The target is glycine cleavage system H protein: MTTMYTPDHEWINIEDHEAATVGITLHAQDALGDVVFVDLPEVGRSFKKGEVAGVVESVKAAADIYMPVSGEVVEVNEALRADPSLANSDPLGNGWFFKVHVADMAEFEQLMDGPAYDVLVKNG

The starting antibody Fv, numbered sequentially along each chain: VH: QVQLVQSGAEVKKPGASVKVSCKGSGYNFNPYRIHWVRQAPGQRLEWIGEIRYLRDITKYNQKFKGRVTLTVDISASTAYMELSSLRSEDTAVYYCARVHESYGTLSLEVIWGQGTLVTVSS VL: DVVMTQSPLSLPVTPGEPASISCRSSQSLLDSPGNNDLNWYLQKPGQSPQLLIYGASKRASGVPDRFSGSGSGTDFTLKISRVEAEDVGVYYCMQDLEYPYTFGQGTKVEIK

In silico complex, binder last:
């Protein structure tokens, strides 16, 4: 199981060569505040790395969710759509956003690991 | 890079209507959270309303209820404010503003249009 | 409506010196999570407003650290640690707790 991070505060995790799971970090949900709505991508749609794949809306603002790696969306979290507060209460677990079949593993391998992400957050 | 460009100045007679457009440009721009604010000459800023496109929610300042309509054409990345039954006291600069959270900086970003002068005179 | 009252309304400044602007609301701006729904905007001459501070004390993206906000409840302050010539314009506080959102009268900051 390997978790990587983006400069836009998404996490992406691959487990046993299955589809990658994407969500937002603890730091991201803290900065957003209370999440009241999520706009998740359509299952079966393909995205390029850096393309907007979804939207999170907090009480005050909307924020884009960028695709961490190029790939096809294979599942979305219907529980999160029904209860957006899962993004605040369990962002690394049940608050996951969507799952992606990764098109290019080199893109995944080039993302930040945990220590690199910790440096980004501390310097920010 | 991300900009809101509003339609040009308008001169109207009392009783007419005006529709101001607010078009977004830039990579990955979406007009999901748009506010409208006006400023009469020499006066403070005055909030007109907001539209939350994804939740299909529109909120109006009660001062303008019945006279203002806010809409979004998502395919054109354009928001609109229509104000009817114009009076001379509606003479003002009208602004649109998008409220968004920048994930790169984890901070609030508000982008304003350049403003549209609406002059109501007989 | 929540009434927002600024003081002073006019603030002549000398570049390099600090400046302070007060904002008072007619009711508490604490929301239920405990955040203060108070924002500061600057409108430079001939320009659209720009956000400086949100949540009473958080700087918006790109805002220099010479700008700081403080306060809670009904009393709020914007400070500029060293005023620069580019800081001239009208400063507005704004509450976004209750509809309709409302602004203060503005504080005009200008060079002496």
């Amino acid at each position: 199981m390997t978790t990587m991070y983006t400069p836009d505060h998404e996490w992406i995790n691959i487990e046993d060569h299955e589809a990658a799971t994407v969500g937002i970090t603890l730091h991201a949900q803290d900065a957003l505040g209370d999440v009241v709505f999520v706009d998740l991508p359509e299952v079966g749609r393909s995205f390029k790395k850096g393309e907007v794949a979804g939207v999170v809306e907090s009480v005050k603002a909307a924020a884009d969710i960028y695709m961490p790696v190029s790939g096809e969306v294979v599942e979305v979290n219907e529980a999160l759509r029904a209860d957006p507060s899962l993004a605040n209460s369990d962002p690394l677990g049940n608050g996951w956003f969507f799952k992606v079949h990764v098109a290019d593993m080199a893109e995944f391998e080039q993302l930040m690991d945990g220590p690199a992400y910790d440096v980004l957050v501390k310097n920010g | 890079q991300v900009q809101l460009v509003q339609s040009g100045a308008e001169v109207k007679k009392p009783g007419a209507s005006v529709k101001v457009s607010c078009k977004g440009s830039g990579y990955n721009f979406n007009p999901y959270r748009i506010h409208w604010v006006r400023q009469a000459p020499g006066q403070r800023l005055e909030w007109i309303g907001e539209i939350r496109y994804l939740r299909d929610i529109t909120k109006y300042n009660q001062k303008f209820k019945g006279r203002v309509t806010l809409t979004v054409d998502i395919s054109a990345s354009t928001a609109y404010m229509e104000l009817s039954s114009l009076r001379s006291e509606d003479t003002a600069v009208y602004y649109c503003a998008r409220v968004h959270e920048s994930y790169g900086t984890l901070s609030l970003e508000v982008i304003w249009g350049q403003g549209t002068l609406v002059t109501v005179s007989s | 409506d929540v009434v927002m009252t600024q003081s002073p309304l006019s603030l002549p400044v000398t570049p390099g010196e600090p400046a302070s602007i007060s904002c008072r609301s007619s009711q508490s701006l604490l929301d239920s999570p405990g955040n203060n729904d108070l924002n500061w905007y600057l409108q430079k001459p001939g320009q659209s407003p720009q956000l400086l501070i949100y949540g009473a004390s958080k700087r918006a993206s790109g805002v220099p650290d010479r700008f700081s906000g403080s306060g809670s409840g009904t009393d709020f302050t914007l400070k500029i640690s060293r005023v620069e010539a580019e800081d001239v314009g009208v400063y507005y506080c704004m509450q976004d707790l209750e509809y309709p959102y409302t602004f203060g009268q503005g504080t005009k900051v200008e060079i002496k």

All structures and binding effects here are computed estimates, and none has been tested by experiment.

## Light-chain 96

What does D to Q at light-chain position 96 do, given the aspartate's salt bridge to target K60?

Predicted affinity falls, so the starting design remains the template, the best design so far. Glutamine keeps no steady target contact, which suggests that the lysine needs a negatively charged partner here.

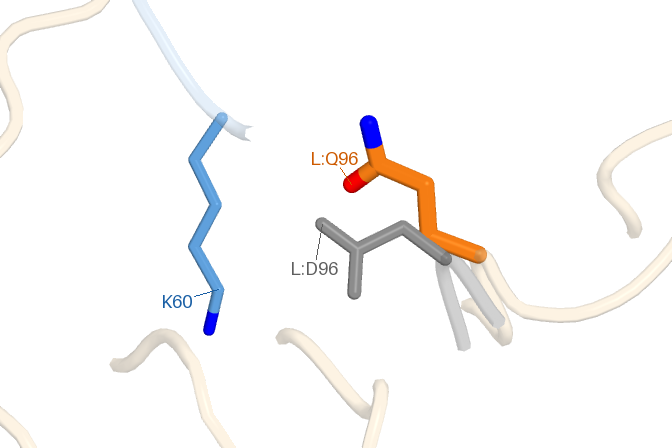
Light-chain D to Q at position 96 beside target K60, with the old side chain gray, the new one orange and target residues blue. Only one of the repeated predictions is pictured each time, with dashes for its possible hydrogen bonds; the text goes by what most predictions agree on, which may be fewer bonds.

## Heavy-chain 54

Heavy-chain L54 rests against target F37, D39 and V55. What follows from L to R at position 54?

The predicted effect is strongly negative. The mutant cannot be placed reliably on the target; a charged side chain probably suits this largely hydrophobic patch poorly.

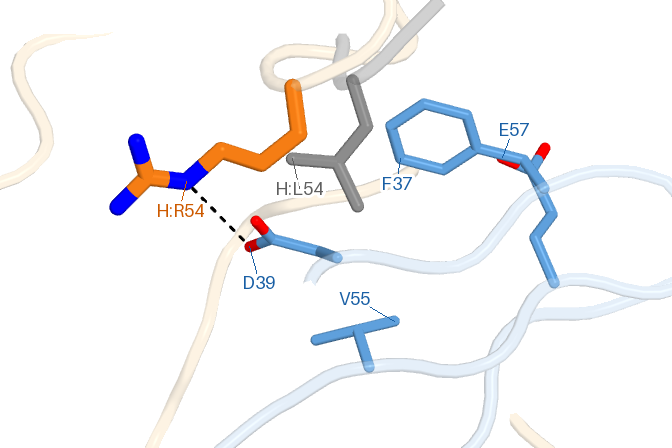
Heavy-chain L to R at position 54, with target F37, D39 and V55.

## Heavy-chain 33 and light-chain 96

What if R to K at heavy-chain position 33 accompanies D to R at light-chain position 96? The original arginine contacts target E57 through A61, while the aspartate pairs with target K60.

Predicted affinity falls sharply, and no dependable pose emerges. Repulsion between light-chain R96 and target K60 is plausible, but neither substitution is tested alone.

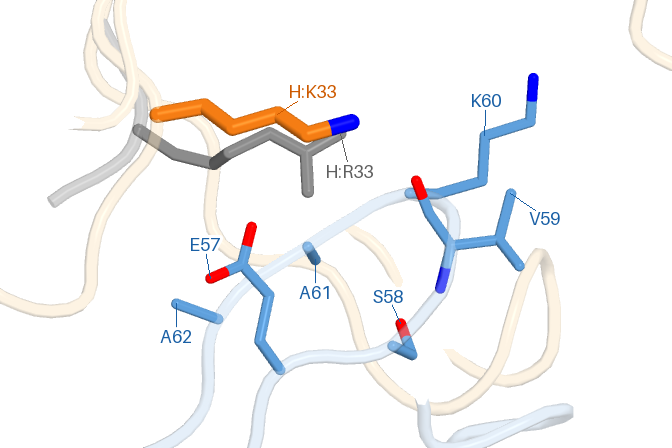
Heavy-chain K33, replacing R, laid onto the template's pose near target E57 through A62.

## Heavy-chain 55

How does R to N at heavy-chain position 55 fare, where arginine lies against target V36, F37 and E57?

The predicted effect is large and negative, leaving the binding geometry uncertain. Asparagine may be too short to cover this surface, and it offers target E57 no opposite charge.

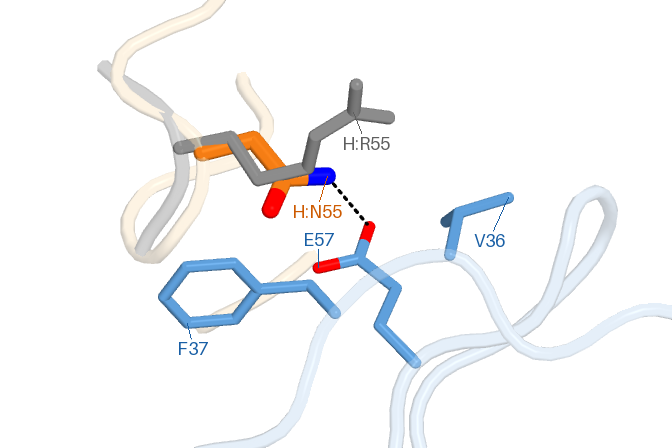
Heavy-chain R to N at position 55, with target V36, F37 and E57.

## Heavy-chain 103

In CDR-H3, Y103 touches target D8, L32, A63, D64 and I65, and its backbone bonds to target H9. What about Y to R at position 103?

Predicted affinity rises sharply, and this mutant becomes the template. Arginine hydrogen-bonds to the backbones of target D8 and D64 and meets Y66, while heavy-chain G104 takes over the bond to target H9. A flexible side chain may fit this acid-lined site better than a bulky ring.

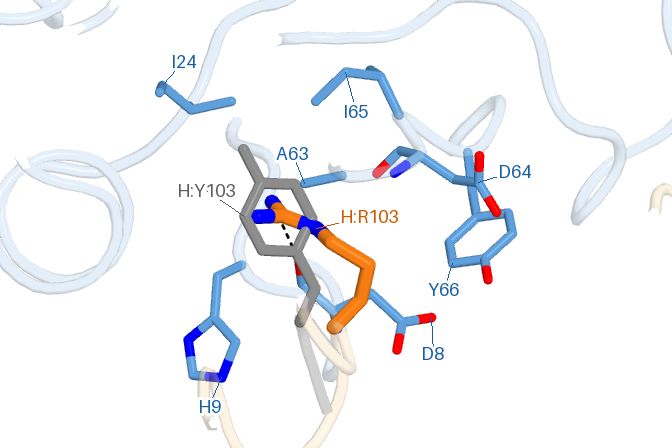
Heavy-chain Y to R at position 103, with target D8, D64 and Y66.

## Heavy-chain 100

Heavy-chain H100 hydrogen-bonds to target A62 and D64 and lies against A63. What comes of H to I at position 100?

Predicted affinity falls steeply. Isoleucine only grazes target A61 and A62. Its side chain cannot hydrogen-bond to this strand, which likely explains the loss.

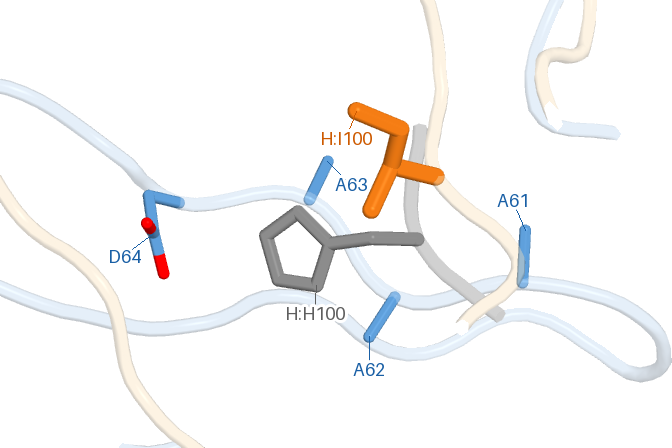
Heavy-chain H to I at position 100, with target A61 through D64.

## Heavy-chain 106

What does L to G at heavy-chain position 106 do, where leucine contacts target H9, H27, A28 and A31?

The predicted effect is negative. Glycine keeps only a faint contact with target A31, so the cost probably reflects lost packing against the helix.

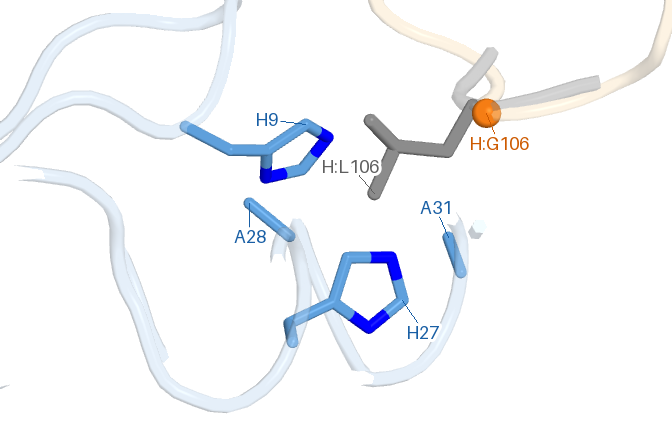
Heavy-chain L to G at position 106, with target H9, H27, A28 and A31.

## Heavy-chain 33

Heavy-chain R33 forms a salt bridge with target E57, bonds to the S58 and V59 backbones and touches K60. How does R to I at position 33 compare?

Predicted affinity rises, and the substitution joins the template. Isoleucine sits against target E57, A61 and A62, while heavy-chain R52 picks up the bridge to E57 and the bond to S58. The gain may come from adding nonpolar packing while a neighbor supplies the charge.

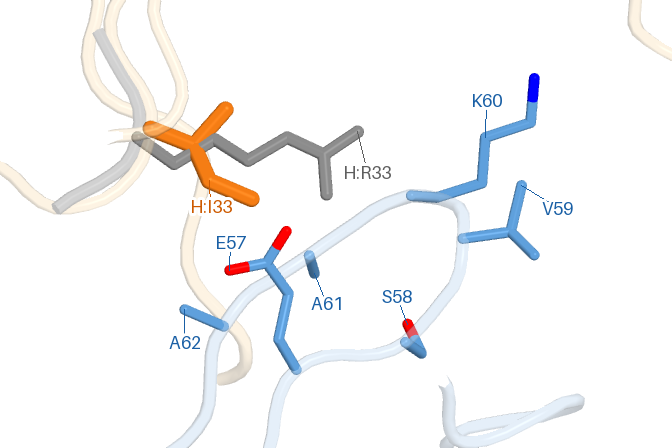
Heavy-chain R to I at position 33, with target E57 through A62.

## Charge at heavy-chain 103

What happens with R to E at heavy-chain position 103, where arginine contacts target D8, D64 and Y66?

The predicted effect is negative. Glutamate hydrogen-bonds to target Y66 but sits near D8, where like charges probably repel.

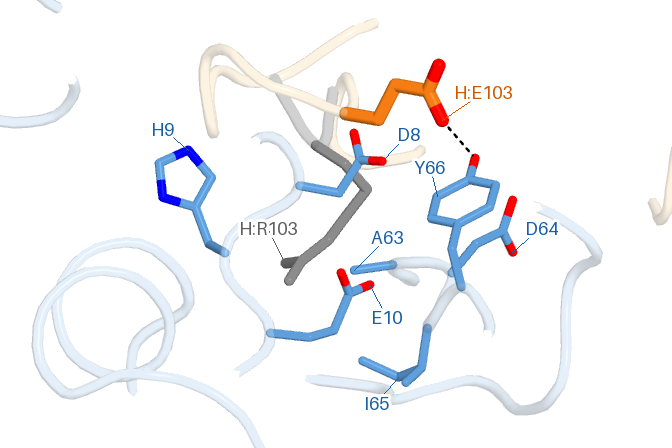
Heavy-chain R to E at position 103, with target D8 and Y66.

## A ring at heavy-chain 55

Heavy-chain R55 now forms a salt bridge with target E57 besides touching V36 and F37. What does R to F at position 55 bring?

Predicted affinity falls. The ring lies against target F37, V38 and E57, but this packing apparently cannot make up for the salt bridge.

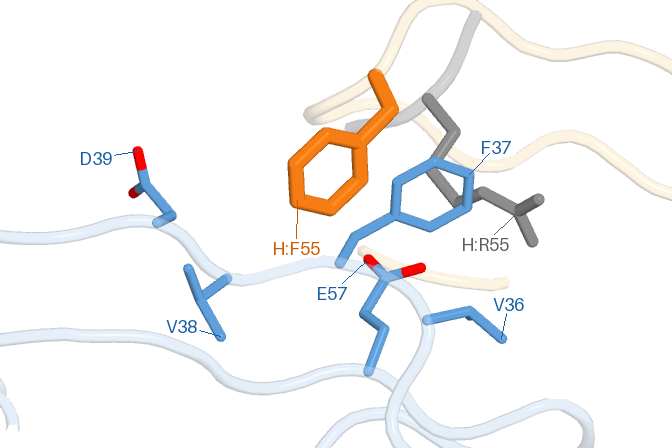
Heavy-chain R to F at position 55, with target F37, V38 and E57.

## Heavy-chain 55 and 101

What if heavy-chain R to F at position 55 comes with E to I at position 101? The arginine pairs with target E57; the glutamate touches target L32 and A63 and shares a backbone hydrogen bond with A62.

Against the template, the predicted effect is negative. Isoleucine keeps the glutamate's contacts and adds target A61, but phenylalanine still lacks the salt bridge, the likely cost.

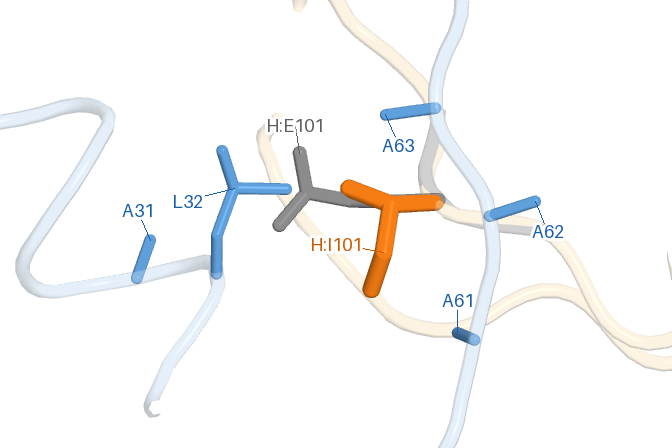
Heavy-chain E to I at position 101, with target L32 and A61 through A63.

## Heavy-chain 52 and 101

How does heavy-chain R to N at position 52 fare alongside E to F at position 101? The arginine bonds to target E57, S58 and V59, and the glutamate meets target L32, A62 and A63.

Predicted affinity is about unchanged, and the template stays. Asparagine hydrogen-bonds to target E57, which loses its salt bridges to heavy-chain positions 52 and 55. Phenylalanine additionally reaches target A31. The contacts do not explain why losing both bridges costs so little.

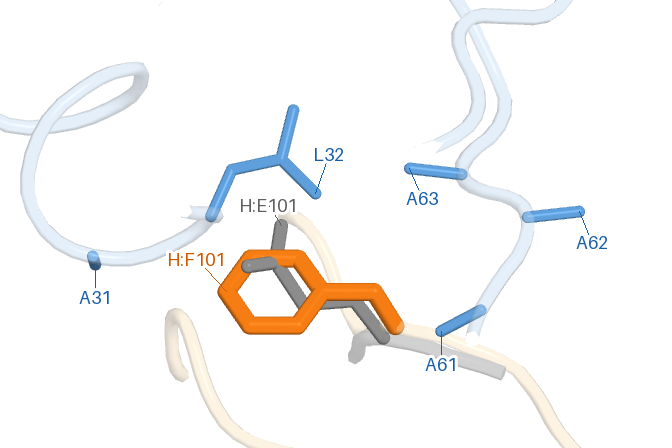
Heavy-chain E to F at position 101, with target A31, L32 and A63.

## Heavy-chain 101

What does heavy-chain E to F at position 101 do alone, where glutamate meets target L32, A62 and A63?

The predicted effect is roughly neutral, so it is not carried forward. The ring retains those contacts and adds target A31, perhaps offset by hydrogen bonds lost from heavy-chain R52 and G104.

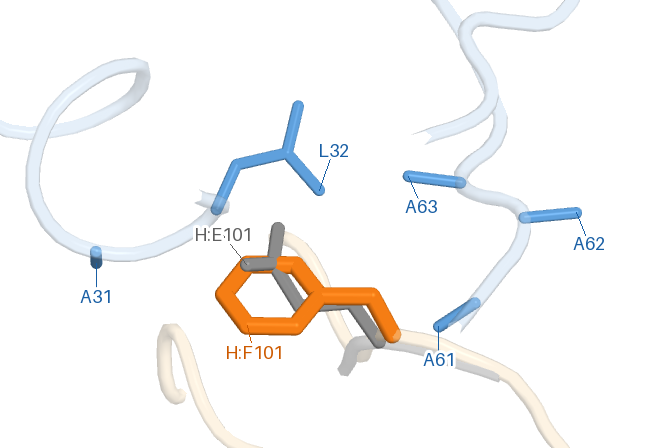
Heavy-chain E to F at position 101, beside target A31, L32 and A62.

## Heavy-chain 28 and 103

Heavy-chain N28 touches target V52, and heavy-chain R103 bonds to the backbones of target D8 and D64. What follows from N to G at position 28 with R to L at position 103?

Predicted affinity holds about level, leaving the template unchanged. Glycine only brushes target D64, while leucine settles against target L32 and A63. Hydrophobic packing may compensate for the lost bonds.

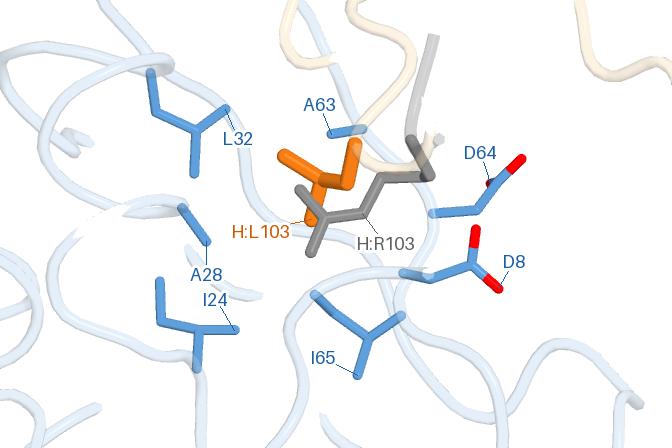
Heavy-chain R to L at position 103, with target D8, L32, A63 and D64.

## Leucine at heavy-chain 103

How does heavy-chain R to L at position 103 fare alone, where arginine contacts target D8, D64 and Y66?

The predicted effect is again about neutral, and the template stays. Leucine makes the same trade for target L32 and A63, suggesting that positive charge is optional here and that heavy-chain N28 contributes little.

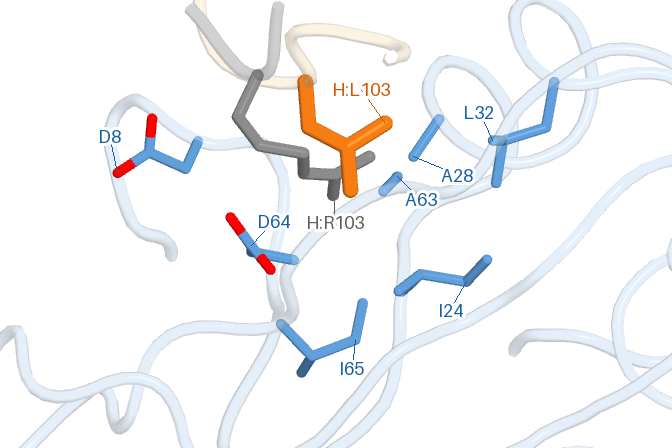
Heavy-chain R to L at position 103, beside target D8, L32 and A63.

## Heavy-chain 101 and 103

What happens when heavy-chain E to F at position 101 joins R to L at position 103? The glutamate contacts target L32, A62 and A63, and the arginine target D8, D64 and Y66.

Predicted affinity rises, making this mutant the template. Phenylalanine covers target A31, L32 and A63 and keeps the backbone bond to A62; leucine now meets target D8 and A63. Neither substitution helps alone, so the two may fit together as one hydrophobic surface.

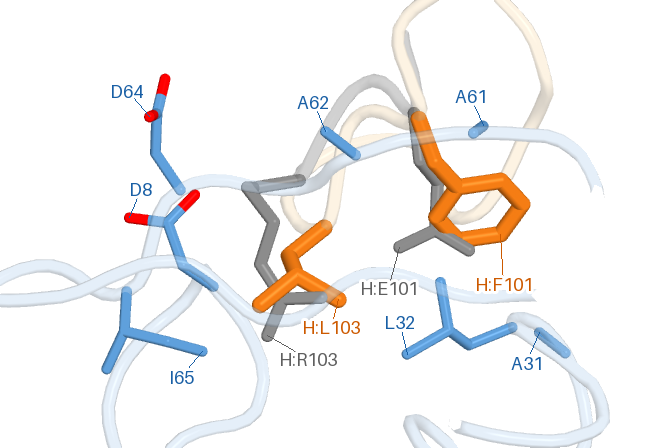
Heavy-chain E to F at position 101 and R to L at position 103, with target D8, A31, L32 and A62.

## What does this target want?

The best design overall has a far higher predicted affinity than the start and carries heavy-chain I33, F101 and L103: VH: QVQLVQSGAEVKKPGASVKVSCKGSGYNFNPYIIHWVRQAPGQRLEWIGEIRYLRDITKYNQKFKGRVTLTVDISASTAYMELSSLRSEDTAVYYCARVHFSLGTLSLEVIWGQGTLVTVSS VL: DVVMTQSPLSLPVTPGEPASISCRSSQSLLDSPGNNDLNWYLQKPGQSPQLLIYGASKRASGVPDRFSGSGSGTDFTLKISRVEAEDVGVYYCMQDLEYPYTFGQGTKVEIK

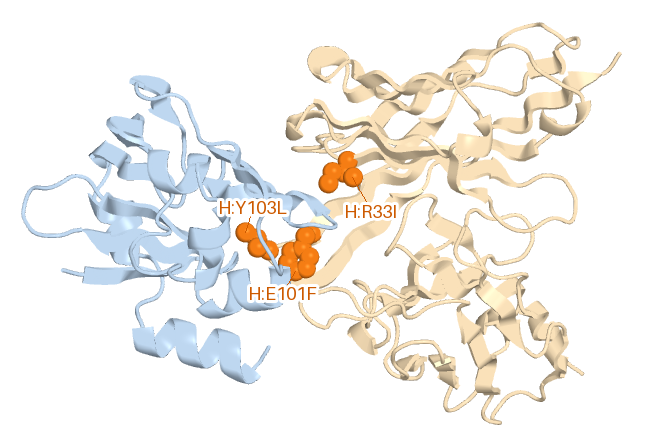
The whole final complex, with the target pale blue, the binder pale orange and side chains that differ from the start as orange spheres.

The predictions favor hydrophobic packing supported by a few polar anchors. On the heavy chain, they favor I33 against target A61 and A62, L54 against target F37 and V55, and L106 along the target helix. Heavy-chain F101 and L103 are favored as a pair around target A63, so individually neutral substitutions can be worth combining.

The preferred anchors are heavy-chain H100, hydrogen-bonding to target A62 and D64; heavy-chain R55, pairing with target E57; and light-chain D96, sharing target K60 with light-chain D37.

The predictions argue against removing those anchors and, on the heavy chain, against arginine at position 54, glycine at position 106, and tyrosine or glutamate at position 103.